Side-chain swaps in a minibinder against octanoyltransferase

The target was octanoyltransferase from Christiangramia forsetii.

Target sequence: MNKEVEVRNLGIKDYKETWDYQENIFKETVDLKIKNRREGTEIPTRNYFLFVEHPHVYTLGKSGDAENLLISEKELKAKNATFYKINRGGDITYHGPGQIVGYPILDLDNFFTDIHKYLRLLEEAVILTLSEYGLKSERSPGETGVWLDVGTPFARKICAMGVRASRWVTMHGFALNVNADLGYFDNIIPCGIKGKAVTSLNVELGQKEINLEEVQEKLLKHFQELFQAELKYQ

Starting binder: MTKDEKELAEIVLKVAASPMEDQKDADKLFSVLSRFDFKKNYEVSVVFEGSGARIALNDELEKLVKEYEKEINQ

Computed backbone of the complex, before any changes:
Amino acid sequence: MNKEVEVRNLGIKDYKETWDYQENIFKETVDLKIKNRREGTEIPTRNYFLFVEHPHVYTLGKSGDAENLLISEKELKAKNATFYKINRGGDITYHGPGQIVGYPILDLDNFFTDIHKYLRLLEEAVILTLSEYGLKSERSPGETGVWLDVGTPFARKICAMGVRASRWVTMHGFALNVNADLGYFDNIIPCGIKGKAVTSLNVELGQKEINLEEVQEKLLKHFQELFQAELKYQ
Amino acid sequence: MTKDEKELAEIVLKVAASPMEDQKDADKLFSVLSRFDFKKNYEVSVVFEGSGARIALNDELEKLVKEYEKEINQ
């Protein structure tokens, strides 16, 4: 069981290019597992944790409702935003500068084979990170992600989370609003659910800008402890 | 449909009908899937996002599952 996790900071990178980058790592990992089974070998699989920011982008899965994007193609261009209809199911979502996107590409056979636990431990890493800034956050029952003031009219999401697993190899992950321009969220009905508010760490702390690298370091510390992982940097 | 293909379609439907909260079902899904690794282009993922869990199938596996559903409903 390989507990080493290679951390890669991709900087600002296009959404589709990053999707293809993830798919390549995912395929390589799955292919190695298949080869090990075929040949009776035990070559260890590798684990990765990608950090990225995306330029302004809205994404919609094949089964999603395009009417949940509330602006035209002309308005998208005016806002320097792109739109991708992605090749799998999913609701409309937004990514943009100031949002930390984390994509762990793990072979869960190296850790634990439980995708619910995986999702909940990622949420926990974010919750613990936010607590270091004095911000109380929590899970919302029946939903993914990290929220504030759950059970009140002011409930608001600070971190979106969507994970995928096949053959115990993961991809995708979380999007934590740190310095996000929340006005971009006004252009969508998230998951088709009206009235679900969003927030960002800088807004909650009353600060103009928070150091993204600092937040990433805290996230990785908690991830390492929760997963019993050994971080390796490029 | 082969016996292995019927078993795959069956576990896919079971997982699709219930969230993958049962470790045995998750293990069975990926174990049965692995029997096809060099034979067929079948892909299945478990996706957790928003307010629920679901599975995602590629076209080849979706066809197999639909074929199985027709057989068991006759």

All structures and binding effects described here were predicted by computer, not measured at the bench.

The first mutant changed binder leucine 33 to tyrosine, phenylalanine 38 to glycine, valine 47 to isoleucine and arginine 54 to glutamine. It ranked level with the starting design, which remained the reference, the best design so far. Tyr33 added a hydrogen bond to target Arg167 and Ile47 reached target Lys62, Arg88 and Gly89, while positions 38 and 54 largely lost contact. Gains and losses may have cancelled.

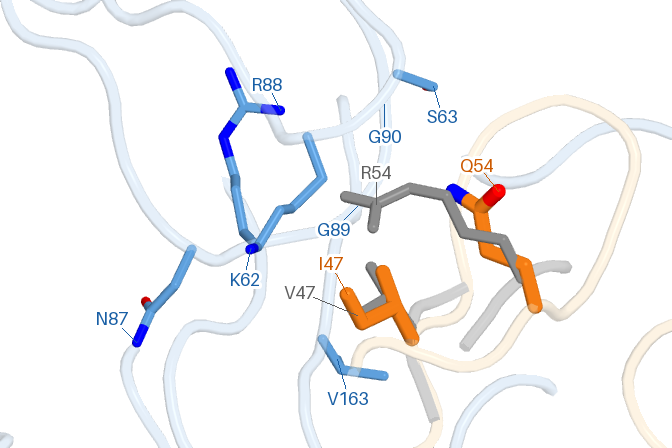
Valine 47 to isoleucine and arginine 54 to glutamine near target Arg88 and Gly89, with old side chains gray, new ones orange and target residues blue. Throughout, dashed lines are the polar contacts of just the one model drawn; only those that persist from model to model count as bonds in the text.

Swapping glutamate 43 to asparagine probably ranked worse. This binder loop residue traded a salt bridge with target Arg167 for a hydrogen bond to target Ser166, apparently a poor exchange in this setting.

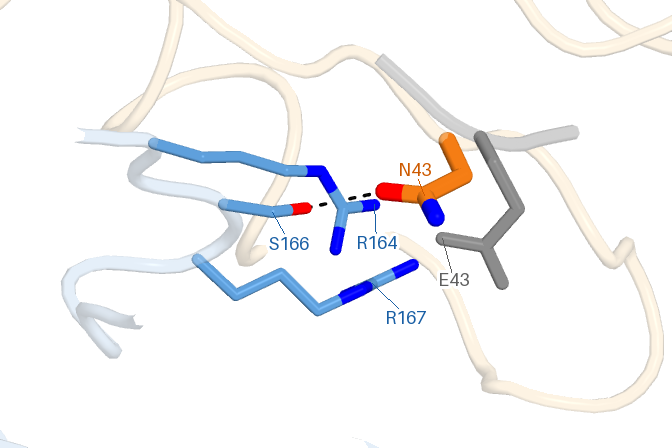
Glutamate 43 to asparagine near target Ser166 and Arg167.

Changing glutamate 49 to alanine was predicted to be neutral. The glutamate, on the binder's first strand, had only grazed the target, and alanine rested against target Gly89, so the acidic group seemed dispensable.

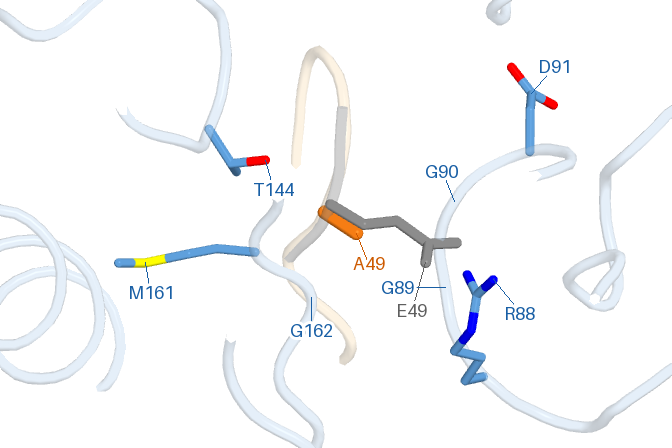
Glutamate 49 to alanine near target Gly89 and Thr144.

The swap of phenylalanine 30 to serine was predicted to be deleterious, with some doubt. From the binder's second helix, the ring had covered target Ser166, Arg167 and Trp168. Serine reached only Trp168, and its hydrogen bond there probably could not replace a broad aromatic surface.

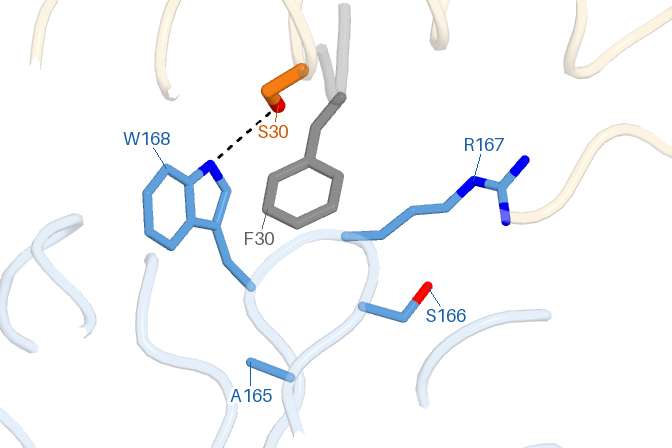
Phenylalanine 30 to serine near target Ser166, Arg167 and Trp168.

The next mutant combined aspartate 27 to phenylalanine, valine 46 to phenylalanine, glutamate 49 to threonine and arginine 54 to leucine, and probably ranked worse. Phe27 lay against target Thr113 and Trp168, Phe46 kept the valine's partners, and Thr49 and Leu54 met target Gly90 and Gly89, respectively. Binder Gly50 lost a hydrogen bond to target Thr144, but Thr49 gained one, leaving no clear cause.

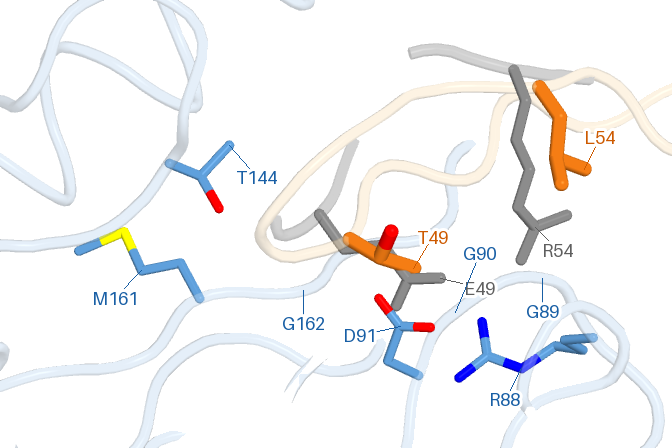
Glutamate 49 to threonine and arginine 54 to leucine near target Gly89, Gly90 and Thr144.

With phenylalanine 38 to glutamine, the binder was tentatively predicted to bind more weakly. This loop position gave up aromatic packing against target Ile34 and Arg38, staying beside Ile34 and hydrogen bonding to target Asp31. Glycine had been tolerated here in combination, so losing the ring may not have been the whole explanation.

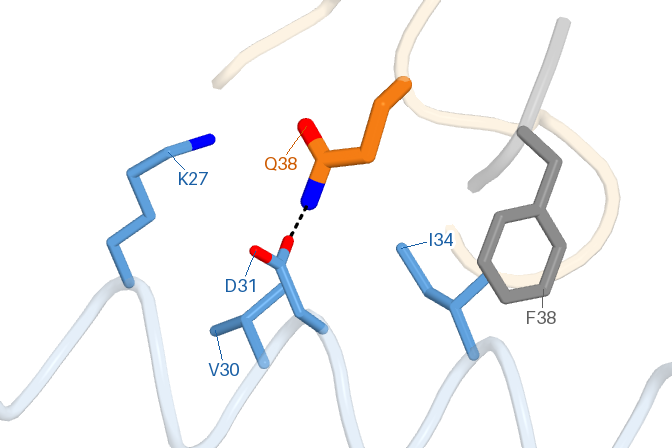
Phenylalanine 38 to glutamine near target Asp31 and Ile34, with the old binder overlaid on the new pose.

A mutant carrying glutamine 23 to aspartate, serine 45 to aspartate, phenylalanine 48 to isoleucine and glutamate 49 to serine was predicted to bind more weakly. Asp45 formed a salt bridge with target Arg164, but the binder shifted. Its Val46 left target Ile115, its Gly50 lost hydrogen bonding to target Thr144, and its Asp27 approached the like charge of target Asp114. No single swap could be blamed.

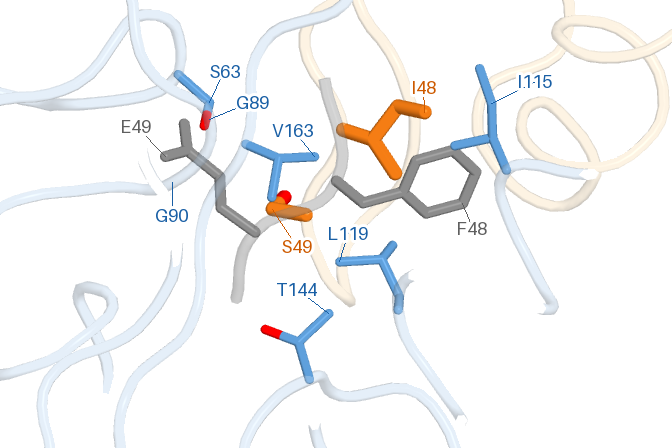
Phenylalanine 48 to isoleucine and glutamate 49 to serine near target Gly89, Ile115 and Leu119.

Together, methionine 20 to leucine, serine 34 to tryptophan, tyrosine 42 to tryptophan and valine 46 to methionine probably ranked worse. Trp34 spread over target Lys33, Ile34, Arg37 and Arg167, and Met46 reached target Trp168. Binder Gly50 again lost its bonds to target Thr144, which may have outweighed the added packing.

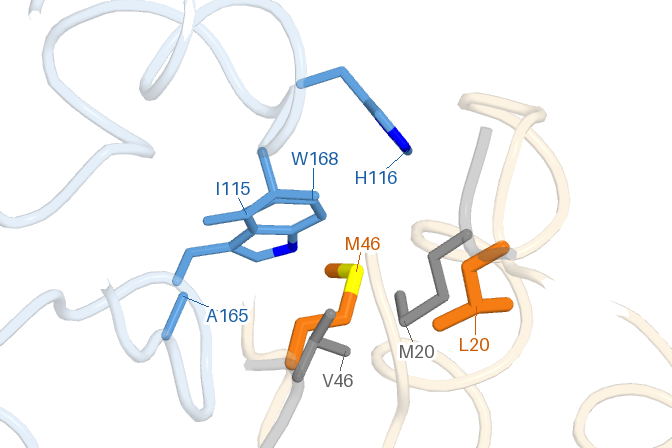
Valine 46 to methionine and methionine 20 to leucine near target Ile115, His116 and Trp168.

Another mutant joined aspartate 27 to glutamate, phenylalanine 38 to glycine, phenylalanine 48 to isoleucine and alanine 56 to isoleucine. It was predicted to bind far more tightly and became the reference, carrying all four swaps forward. The longer Glu27 settled against target Trp168. Ile48, on the first strand, stayed against target Ile115 and His116 and kept its backbone bond to target Val163. Gly38 only brushed the target, but nearby binder Ser34 and Asp37 engaged target Arg37, perhaps helped by a more flexible loop. Ile56 made no lasting contact. Gly38 and Ile48 had each appeared earlier without a gain, so the credit belonged to the combination.

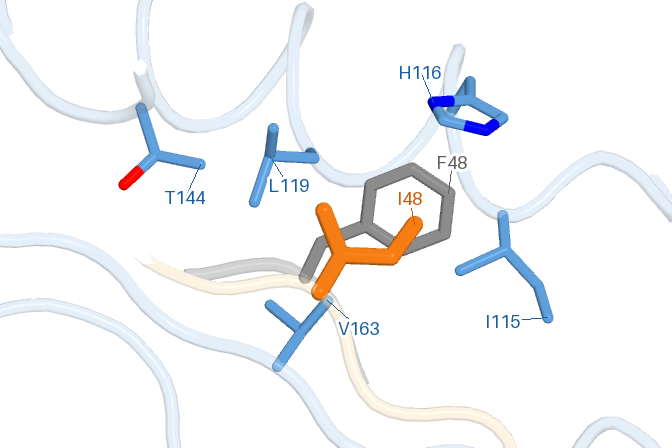
Phenylalanine 48 to isoleucine near target Ile115, His116, Leu119 and Val163.

On this reference, glutamate 43 to tryptophan was predicted to be deleterious. The salt bridge to target Arg167 vanished, and the ring leaned on target Arg164, which binder Val47 ceased to touch. A bulky aromatic seemed ill suited to this polar spot.

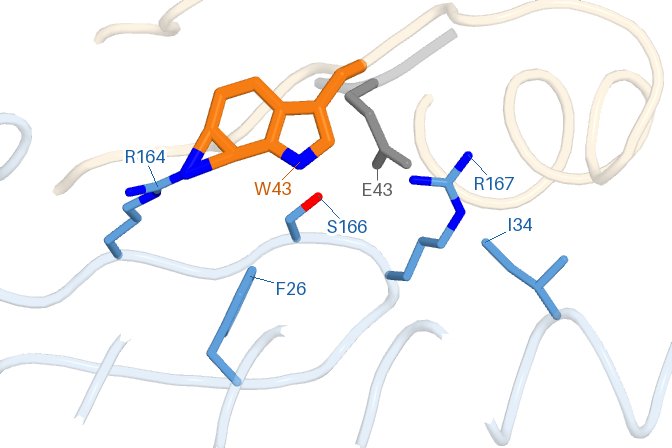
Glutamate 43 to tryptophan near target Arg164, Ser166 and Arg167.

Pairing leucine 33 to glutamine with arginine 54 to serine left the ranking about unchanged. Gln33 lay against target Arg167 as leucine had. Ser54, on the second strand, lost the arginine's hydrogen bond to the backbone of target Arg88, apparently at little cost.

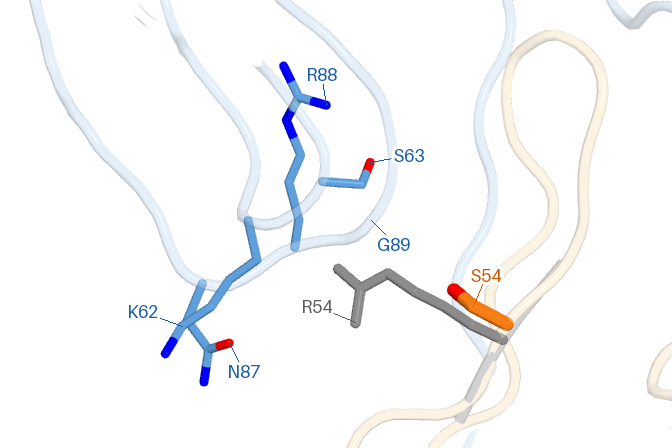
Arginine 54 to serine near target Arg88 and Gly89.

The swap of glutamate 21 to glycine was predicted to be neutral. This binder loop residue had no stable partner, and glycine only skimmed target His116.

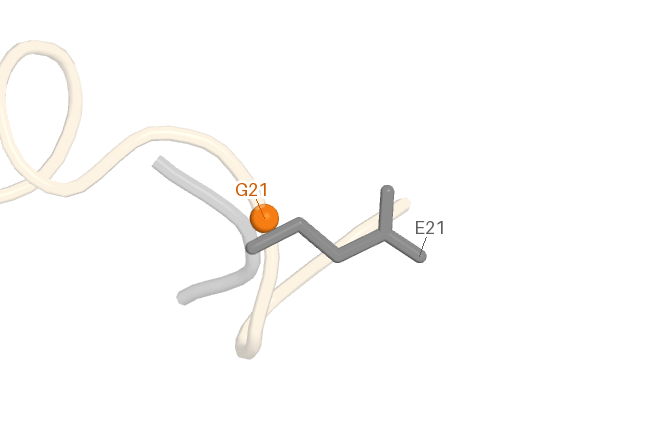
Glutamate 21 to glycine, with no target residue close enough to draw.

Combining methionine 20 to phenylalanine, glutamate 43 to asparagine, alanine 53 to isoleucine and arginine 54 to serine ranked worse. Phe20 still touched target His116 but lost the backbone bond to it and the contact with target Ile115. Asn43 replaced the salt bridge with hydrogen bonds to target Ser166 and Arg167, while Ile53 and Ser54 hardly reached the target.

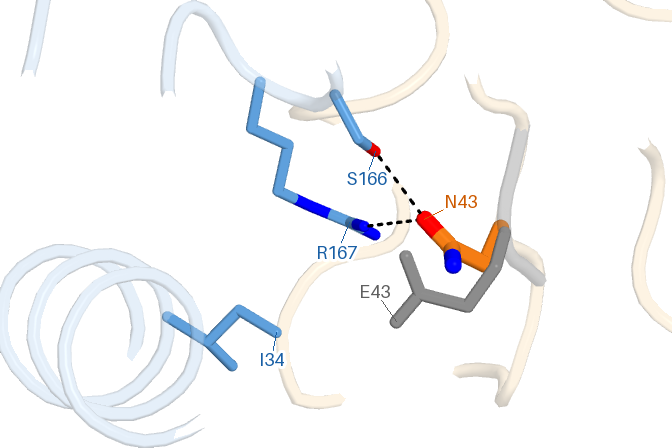
Glutamate 43 to asparagine near target Ile34, Ser166 and Arg167.

A mutant with only methionine 20 to phenylalanine and arginine 54 to serine ranked level with the reference. Phe20 kept the backbone bond to target His116, and Ser54 sat clear of the target. This pointed to Asn43, Ile53 or the combination as the preceding mutant's problem. Binder Glu43 also lost its salt bridge here, suggesting that the bridge was not essential.

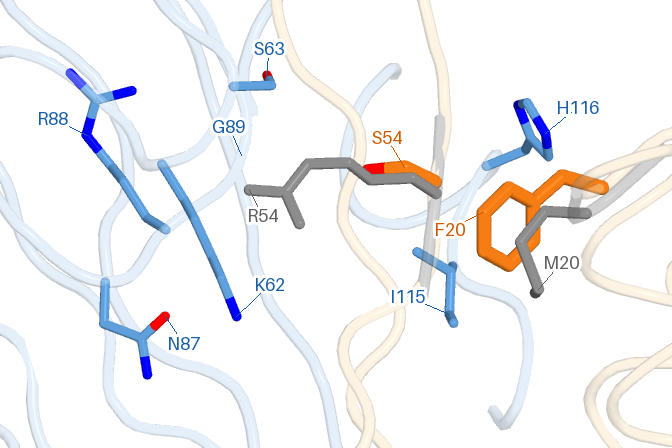
Methionine 20 to phenylalanine and arginine 54 to serine near target Gly89, Ile115 and His116.

With alanine 26 to isoleucine and glutamate 43 to asparagine, the binder was predicted to bind more tightly, and both swaps entered the reference. On the second helix, alanine had touched only target Trp168, whereas isoleucine also reached target Ile115. Asn43 again hydrogen bonded to target Ser166 and Arg167. Since asparagine had not helped before, the added hydrophobic packing was the likelier cause, although Ile26 was never tested alone.

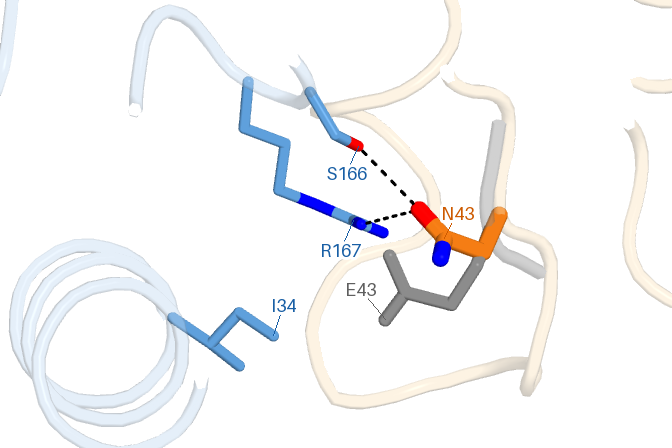
Glutamate 43 to asparagine beside target Ile34, Ser166 and Arg167.

The set of methionine 20 to lysine, glutamine 23 to asparagine, valine 47 to tyrosine and arginine 54 to threonine was predicted to be neutral. Tyr47 hydrogen bonded to target Asn87 and Arg164, but Lys20 and Asn23 largely withdrew, and the binder's second helix lost packing against target Arg167 and Trp168. These changes plausibly offset one another.

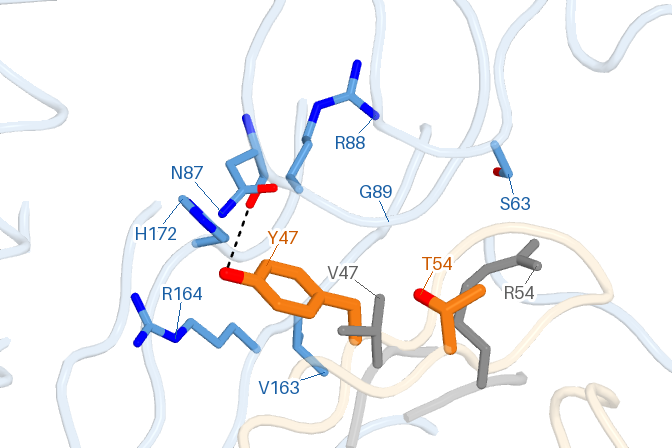
Valine 47 to tyrosine and arginine 54 to threonine near target Asn87, Gly89 and Arg164.

Glutamate 21 to glycine, tried on the current reference, ranked better and was kept. Where glutamate had grazed target His116, glycine formed a backbone hydrogen bond to it. Binder Phe30 also gained contact with target Ala165, and binder Ile48 with target Leu119. Glycine permits backbone angles that other residues resist, but its earlier neutral result suggested that any such benefit depended on the swaps added since.

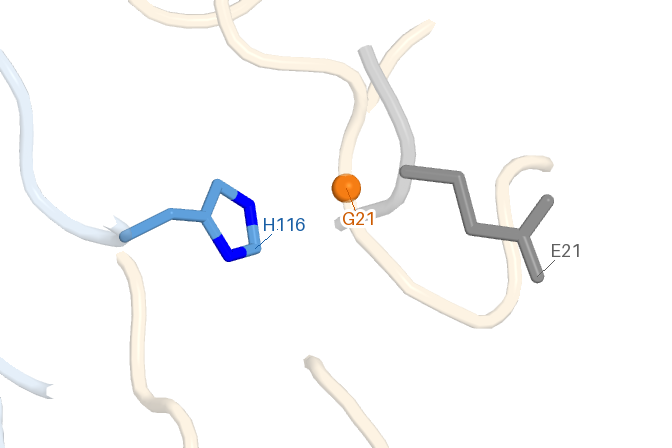
Glutamate 21 to glycine near target His116, with the old binder overlaid on the new pose.

This last mutant was the best overall and ranked far better than the start. It carried Gly21, Ile26, Glu27, Gly38, Asn43, Ile48 and Ile56.

Final binder: MTKDEKELAEIVLKVAASPMGDQKDIEKLFSVLSRFDGKKNYNVSVVIEGSGARIILNDELEKLVKEYEKEINQ

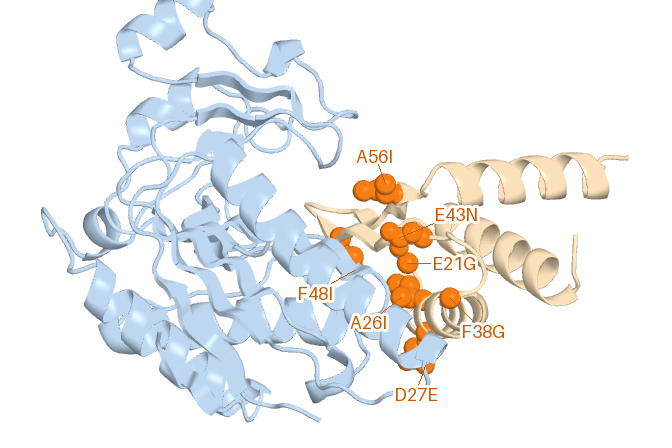
The final complex, with the target pale blue, the binder pale orange and side chains that differ from the start as orange spheres.

The predictions favored a binder whose first strand paired with the target's, through backbone bonds from Val46 and Ile48 to target Ala165 and Val163, with branched hydrophobic side chains facing target Ile115. On the binder's second helix, they favored an aromatic at 30 and probably a branched hydrophobic residue at 26, both against target Trp168. Around this core, binder Asp37 and Asn43 offered polar partners to target Arg167, as Ser45 did to target Arg164, and glycine at binder position 21 suited target His116 in the final setting. Binder positions 33, 47, 49 and 54 appeared more tolerant.

The predictions argued against tryptophan at binder position 43, probably against serine at 30 and glutamine at 38, and against combinations that broke the backbone bonding of binder Gly50 to target Thr144, even when they added bulk or a salt bridge elsewhere.